Client: The target is a DUF952 domain-containing protein from Micromonospora: MKLYHFTCSDAARLIERCGHLLPYPQVQLDGRKLVWFTDLEAPNRATLGLTSIRLHCDRMEYRVTVDVDAIRWVQYARQFTGRDRRRALSLNEAPGALPLHWLVLAEPVPVIAVERAR

The starting binder is a nanobody: QVQLQESGGGLVQAGGSLRLSCAASGSILSILLMDWDRQAPGKQRELVATIIPYLPPKYADSVKGRFTISRDNAKNTVYLQMNSLKPEDTAVYYCNAFIIDEDGNLRNYWGQGTQVTVSS

Structure prediction before any mutation:
């Protein structure tokens, strides 16, 4: 299925060099390494959960397209319990977020296209 | 804050070997990719070798079979073993890394470069 990842210039340059989206450690998930996707072709910043005032780049600058089977975030998050569950749920609570549209994988993903988002 | 420190360059005769090192230090959560680029006088900078977690290393065609990239994750260090050196390998070699800091930000970093000179 076609899925999308939105990111900034440094990540786009990384993809240009390696041809893949790589799993990143998630600070909020105790360093668990994930690749994030949306099934929305043209989301807004809030829809993706991009609420941090400490962002160093515009993560809406590039759209990355892949064709993979990924796990719905809300299903993936069911594995968490206790404190880890609370941390995972805090990601869903960003104002304007649509976490039902989020998908994840824990492995490198080949990239089909990288385009400036418009 | 992250810094890259290159070492191991120098003068060597054709057919000789050198080993370059690049150590990353500072606020590092993860290093996603490290590679070596080079730039000869009057030429454009070119990718030499790339090491990516989970995937095989990649090399420029001009160095395949002669150069080997490797990585020590415990030391946050990448190496380039350069064998059977040719005068055409004379260049400044740059370390490049894509690093996630402790706040989760991905950024691209470059070293200052190390000179490799291969005499005929």
């Amino acid at each position: 299925m076609k899925l999308y990842h939105f990111t900034c210039s440094d990540a786009a340059r990384l993809i240009e060099r390696c041809g893949h989206l790589l799993p990143y450690p998630q600070v909020q998930l105790d360093g668990r390494k994930l690749v994030w996707f949306t099934d929305l072709e043209a989301p807004n910043r809030a829809t993706l959960g991009l609420t941090s005032i400490r962002l160093h780049c515009d993560r809406m600058e590039y759209r990355v397209t892949v064709d993979v089977d990924a796990i719905r975030w809300v299903q993936y998050a069911r594995q968490f319990t206790g404190r880890d569950r609370r941390r995972a749920l805090s990601l869903n609570e960003a104002p304007g977020a649509l976490p039902l549209h989020w998908l994840v994988l824990a492995e490198p993903v080949p990239v089909i296209a990288v385009e400036r988002a418009r | 804050q992250v810094q890259l420190q290159e070492s191991g360059g120098g003068l060597v005769q054709a057919g000789g070997s050198l080993r370059l090192s690049c150590a990353a230090s500072g606020s590092i959560l993860s290093i996603l990719l490290m590679d070596w680029d080079r730039q000869a006088p009057g030429k454009q900078r070119e990718l030499v070798a790339t090491i990516i977690p989970y995937l095989p290393p990649k090399y420029a065609d001009s160095v395949k079979g002669r150069f080997t990239i490797s990585r020590d994750n415990a030391k946050n260090t990448v190496y380039l073993q350069m064998n059977s050196l040719k005068p055409e390998d004379t260049a400044v070699y740059y370390c490049n890394a894509f690093i996630i800091d402790e706040d989760g930000n991905l950024r691209n970093y470059w070293g200052q470069g190390t000179q490799v000179t291969v005499s005929s």

Where does it sit?

Consultant: Numbering each chain sequentially, it covers the target's helical residues Arg13, Leu14, Arg17 and Cys18, the stretch from His20 to Pro25, and the loop around His56. All structures and outcomes here are predictions, untested by experiment.

Client: Does Leu32Tyr improve predicted binding?

Consultant: No, it makes it worse. In CDR1, Leu32 rests against the target's Leu14 and Tyr24. Tyrosine keeps Leu14, trades Tyr24 for Leu22 and hydrogen-bonds to Pro23's backbone, but neighbouring binder residues lose the target's Pro25 and Cys18. The larger ring probably displaces the loop.

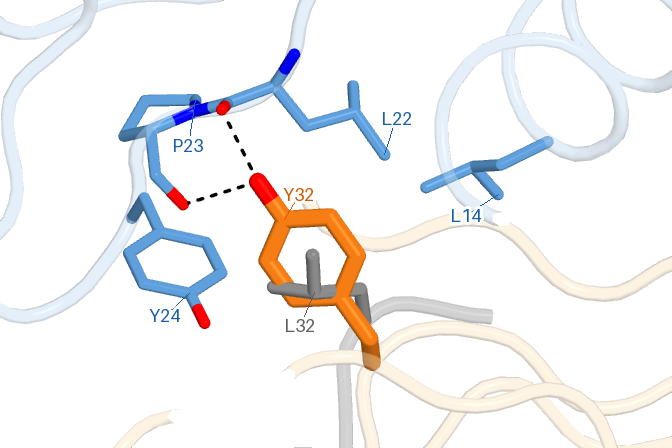
Leu32Tyr beside target Leu14, Leu22, Pro23 and Tyr24, with the old side chain gray, the new one orange and the target's residues blue. Each close-up shows one of several predicted models, with close polar atoms joined by dashes; the text follows the consensus of the predictions, so the two can differ.

Client: Describe the predicted effect of Asn108Gln.

Consultant: Improvement. This CDR3 asparagine only grazes the target's Asp10 and Arg13. Glutamine, one carbon longer, hydrogen-bonds to Arg13, so reach may explain the gain. This design becomes the current lead.

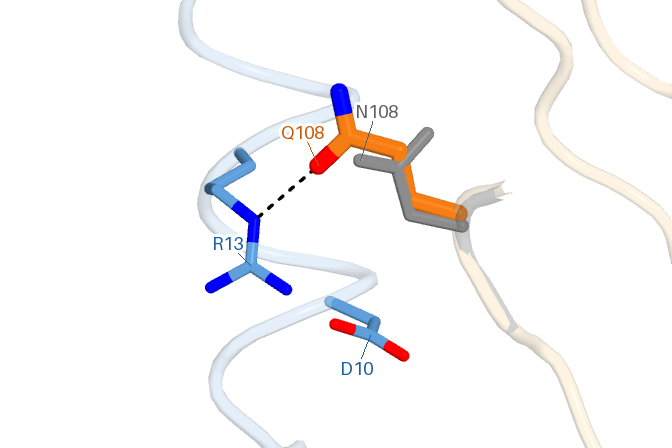
Asn108Gln with target Asp10 and Arg13.

Client: Does Phe98Gln reduce predicted affinity?

Consultant: Yes, sharply. CDR3's Phe98 lies against the target's Arg13, Leu14 and Arg17. With glutamine, the binder has no reliably modelled placement. A polar amide is probably a poor substitute for a ring covering leucine and the arginines' hydrocarbon stems.

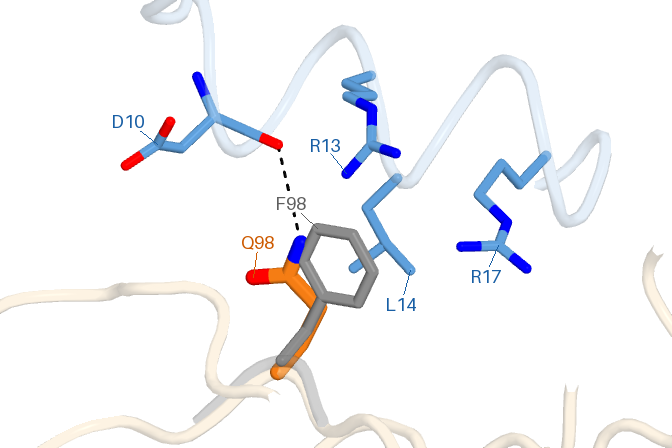
Phe98Gln with target Asp10, Arg13, Leu14 and Arg17.

Client: If we introduce Asp103Val, should we expect better binding?

Consultant: No, expect no meaningful change. In the current lead, this CDR3 aspartate has no consistent target contact, and valine finds none. We keep aspartate.

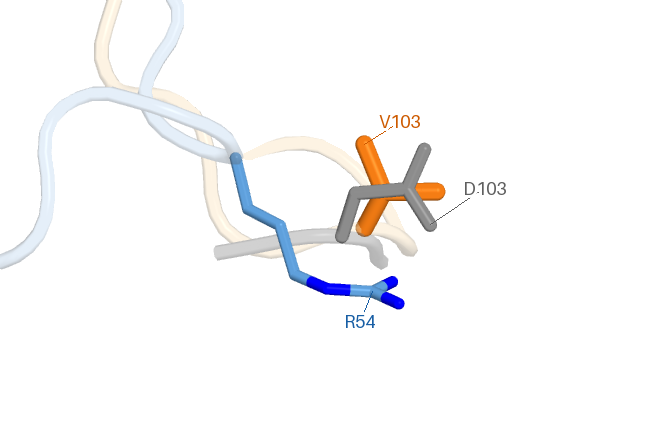
Asp103Val with target Arg54.

Client: Would Ser30Asp/Met34Val/Glu102Leu hurt how the binder sticks?

Consultant: No, it's predicted to help, and becomes the current lead. In CDR1, Asp30 keeps serine's contact with the target's Pro25 and adds a salt bridge to Lys33, while position 34 stays uninvolved. In CDR3, Leu102 brushes the target's Val27, where glutamate had no lasting contact. Elsewhere, binder Asp37 and Phe98 lose the target's Arg17. No single mutation can take the credit.

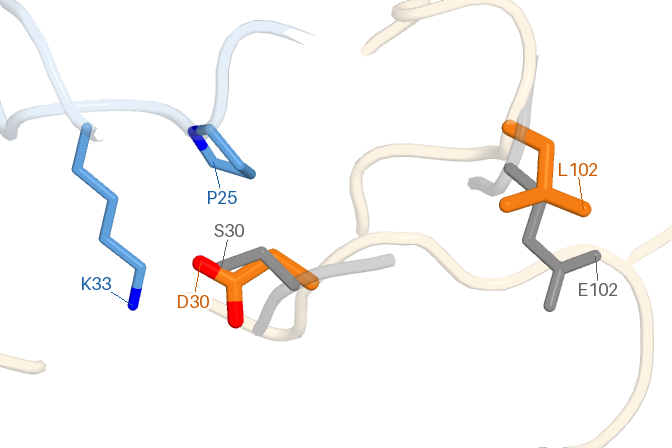
Ser30Asp and Glu102Leu with target Pro25 and Lys33.

Client: Does Asp30Gly improve predicted binding?

Consultant: No, it's roughly neutral, so Asp30 stays. Glycine gives up the salt bridge to the target's Lys33 and hardly reaches Pro25. That suggests the bridge alone doesn't explain the previous gain.

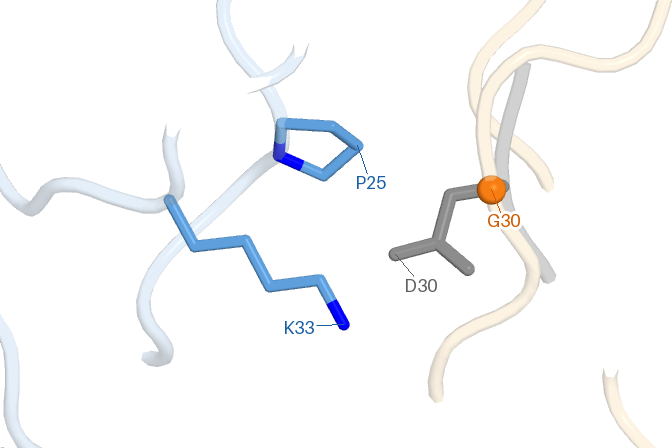
Asp30Gly with target Pro25 and Lys33.

Client: What binding change is predicted for Arg107Tyr?

Consultant: None. At this CDR3 position, either side chain leans on the target's His56, so the positive charge seems dispensable. Binder Gln108 loses a backbone hydrogen bond to the target's Asp10 at no evident cost. We keep arginine.

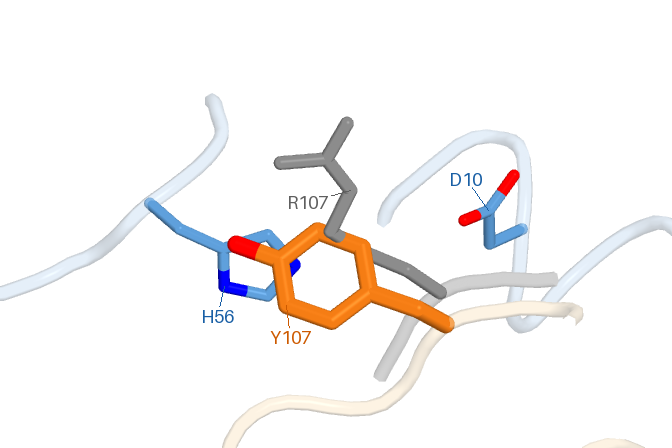
Arg107Tyr with target Asp10 and His56.

Client: Does Pro53Ala lower the modelled affinity?

Consultant: No, it raises it, giving a new current lead. Both residues merely skim the target's Leu22 from CDR2. However, neighbouring binder Tyr54 now settles against Leu22 and hydrogen-bonds to the target's Pro23 backbone. Removing proline's rigid ring may let the loop fit better.

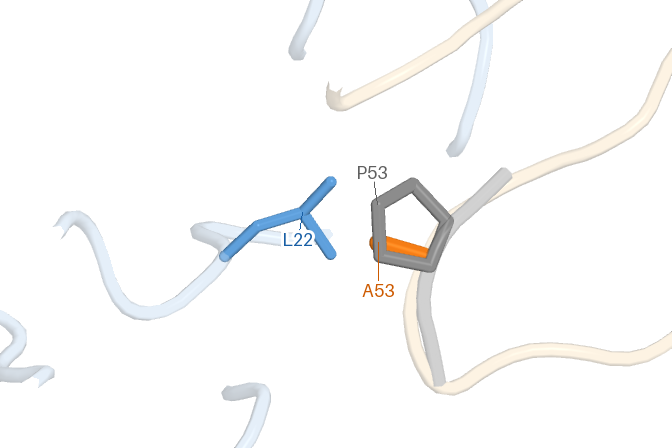
Pro53Ala with target Leu22.

Client: Should we expect a gain from Pro57Thr?

Consultant: No, expect little difference. Neither residue at this CDR2 position engages the target. Binder Leu55 picks up the target's Pro108 without apparent benefit, and we keep Pro57.

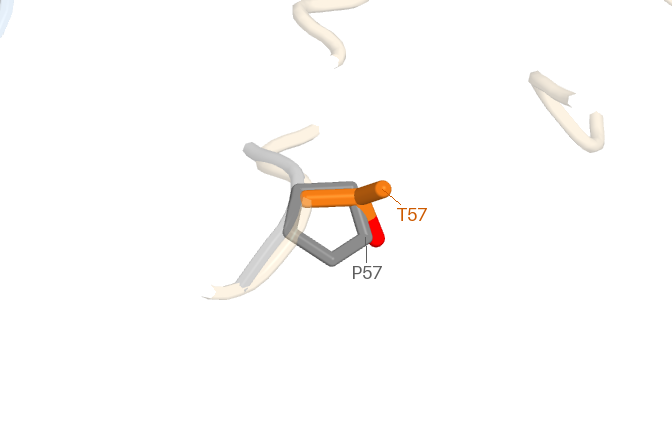
Pro57Thr, with no target residue near enough to draw.

Client: Would Ile28Val weaken the binder's hold?

Consultant: No, likely no real effect is the prediction. This CDR1 position has no stable target contact before or after losing a methyl group. Binder Leu106 slips off the target's Tyr24, apparently harmlessly. Ile28 stays.

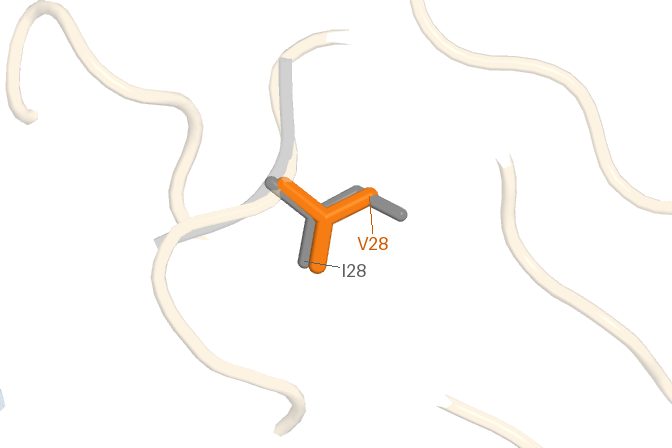
Ile28Val, with no target residue within drawing range.

Client: Does Arg107Gln strengthen predicted binding?

Consultant: No, it's about even. Glutamine rests on the target's His56 just as arginine and tyrosine do, suggesting that varied side chains can supply this contact. The current lead stands.

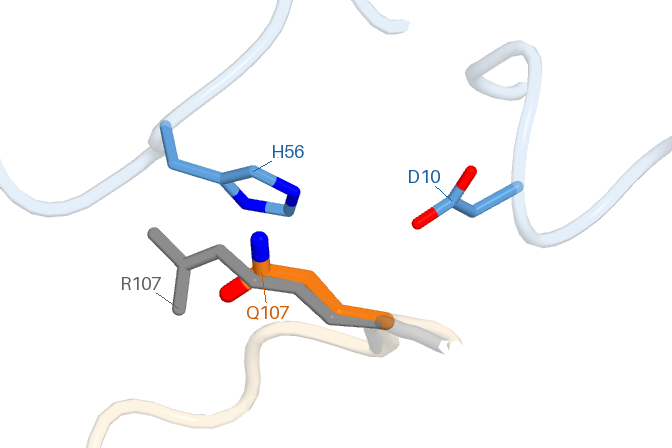
Arg107Gln with target Asp10 and His56.

Client: Give me a verdict on the predicted effect of Leu55Gly/Phe98Tyr/Asn105His.

Consultant: Decline. It's a large one. In CDR2, Gly55 loses leucine's contact with the target's His20. In CDR3, Tyr98 keeps the target's Leu14 but loses Arg13, while His105 touches His56 without asparagine's hydrogen bonds. Binder Tyr54 also loses its hydrogen bond. Both nonpolar and polar contacts suffer, so the blame can't be apportioned.

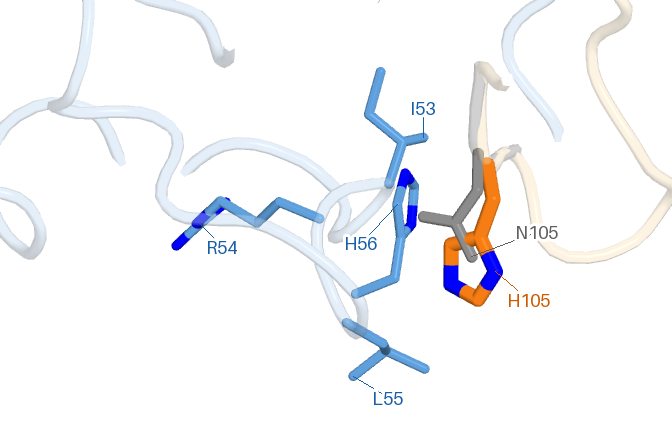
Asn105His with target Ile53, Arg54, Leu55 and His56.

Client: Does Asp35Gly reduce predicted affinity?

Consultant: No, it leaves it about as is. CDR1 loses its salt bridge to the target's Arg17, and binder Thr50 loses its hydrogen bond there. But framework Asp37 forms a replacement bridge and binder Asn96 adds a hydrogen bond, which may compensate. We keep Asp35.

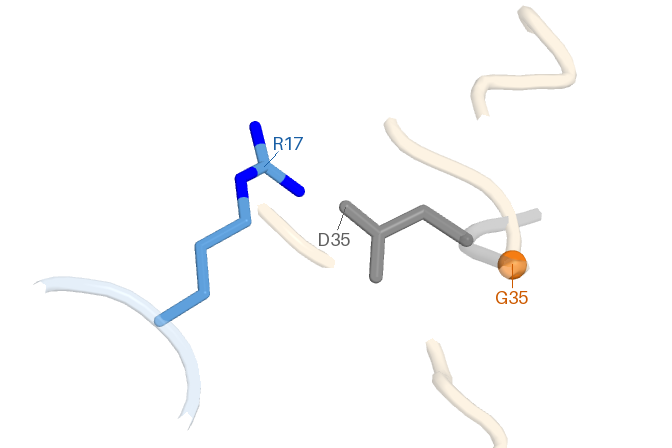
Asp35Gly with target Arg17.

Client: With Phe98Val/Asn105Thr/Arg107Tyr, should we expect improvement?

Consultant: No, expect a decline. Within CDR3, the smaller Val98 retains the target's Leu14 but not Arg13. Thr105 touches the target's Arg54 and His56 without asparagine's hydrogen bonds, though Tyr107 gains one to His56. Since Arg107Tyr alone is neutral in an earlier lead, the other mutations are likelier causes.

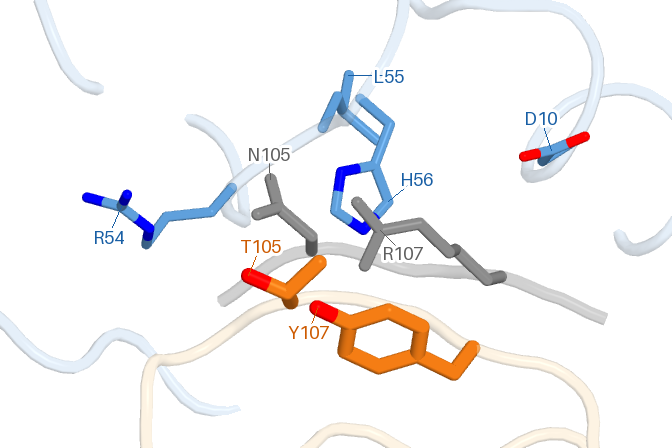
Asn105Thr and Arg107Tyr with target Asp10, Arg54, Leu55 and His56.

Client: Would Tyr54Leu/Leu106Arg/Arg107Asp hurt binding?

Consultant: Yes, it's predicted to hurt badly. In CDR2, Leu54 keeps the target's Pro23 and Pro108 but loses Leu22 and tyrosine's hydrogen bond. In CDR3, Arg106 hydrogen-bonds to the target's Thr7, but loses the backbone bond to His56 and approaches Arg59. Asp107 hydrogen-bonds to the target's His56 but sits near Asp10. Repulsion between like charges plausibly contributes, though no mutation is isolated.

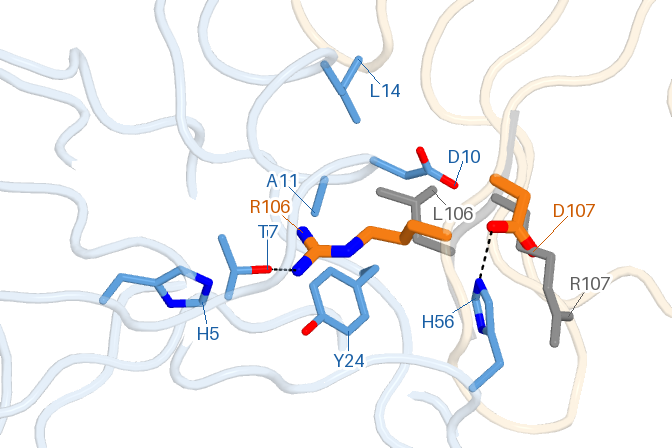
Leu106Arg and Arg107Asp with target His5, Thr7, Asp10, Ala11, Leu14, Tyr24 and His56.

Client: Does Asp103Gly improve predicted binding?

Consultant: No, it's roughly neutral. In the current lead, Asp103 does form a salt bridge with the target's Arg54, whereas glycine only grazes the target's Leu55. With valine also tolerated earlier, this side chain appears to contribute little.

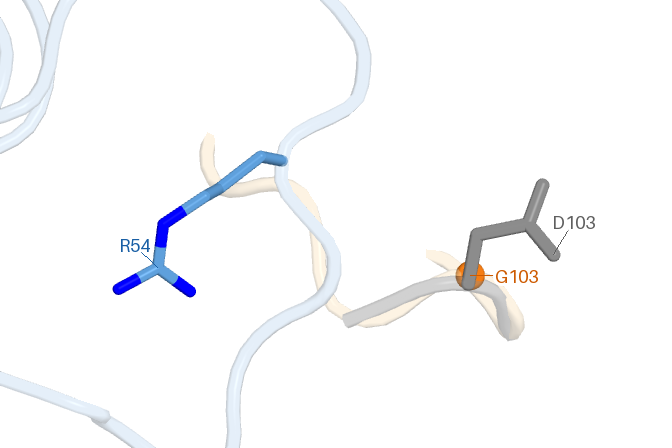
Asp103Gly with target Arg54.

Client: Which design is best overall?

Consultant: The one carrying Ser30Asp/Met34Val/Pro53Ala/Glu102Leu/Asn108Gln, predicted to bind far better than the start, with a confidently modelled interface: QVQLQESGGGLVQAGGSLRLSCAASGSILDILLVDWDRQAPGKQRELVATIIAYLPPKYADSVKGRFTISRDNAKNTVYLQMNSLKPEDTAVYYCNAFIIDLDGNLRQYWGQGTQVTVSS

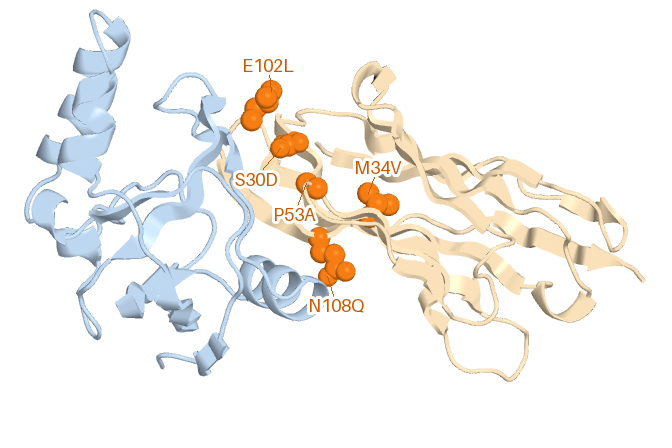
The whole final complex, with the target pale blue, the binder pale orange and side chains that differ from the start as orange spheres.

Client: So what does this target want from a binder?

Consultant: The predictions favor nonpolar cover for the target's Leu14 and its Leu22 to Pro25 stretch, with hydrogen bonds alongside. On the binder, that means Phe98 over the helix, leucine rather than tyrosine at 32, and glutamine at 108 to reach the target's Arg13. Alanine at 53 is preferred to proline, apparently because it helps seat Tyr54.

Binder Tyr54, Leu55, Asn105 and Leu106 look worth keeping, the last two for their hydrogen bonds to the target's His56, although each is changed only in combination. The salt bridges from binder positions 30, 35 and 103 appear individually dispensable, and 28, 57 and 107 tolerate the single mutations tried.

The predictions argue against a polar amide at 98, extra bulk at 32 and, more tentatively, like charges beside the target's Asp10 and Arg59.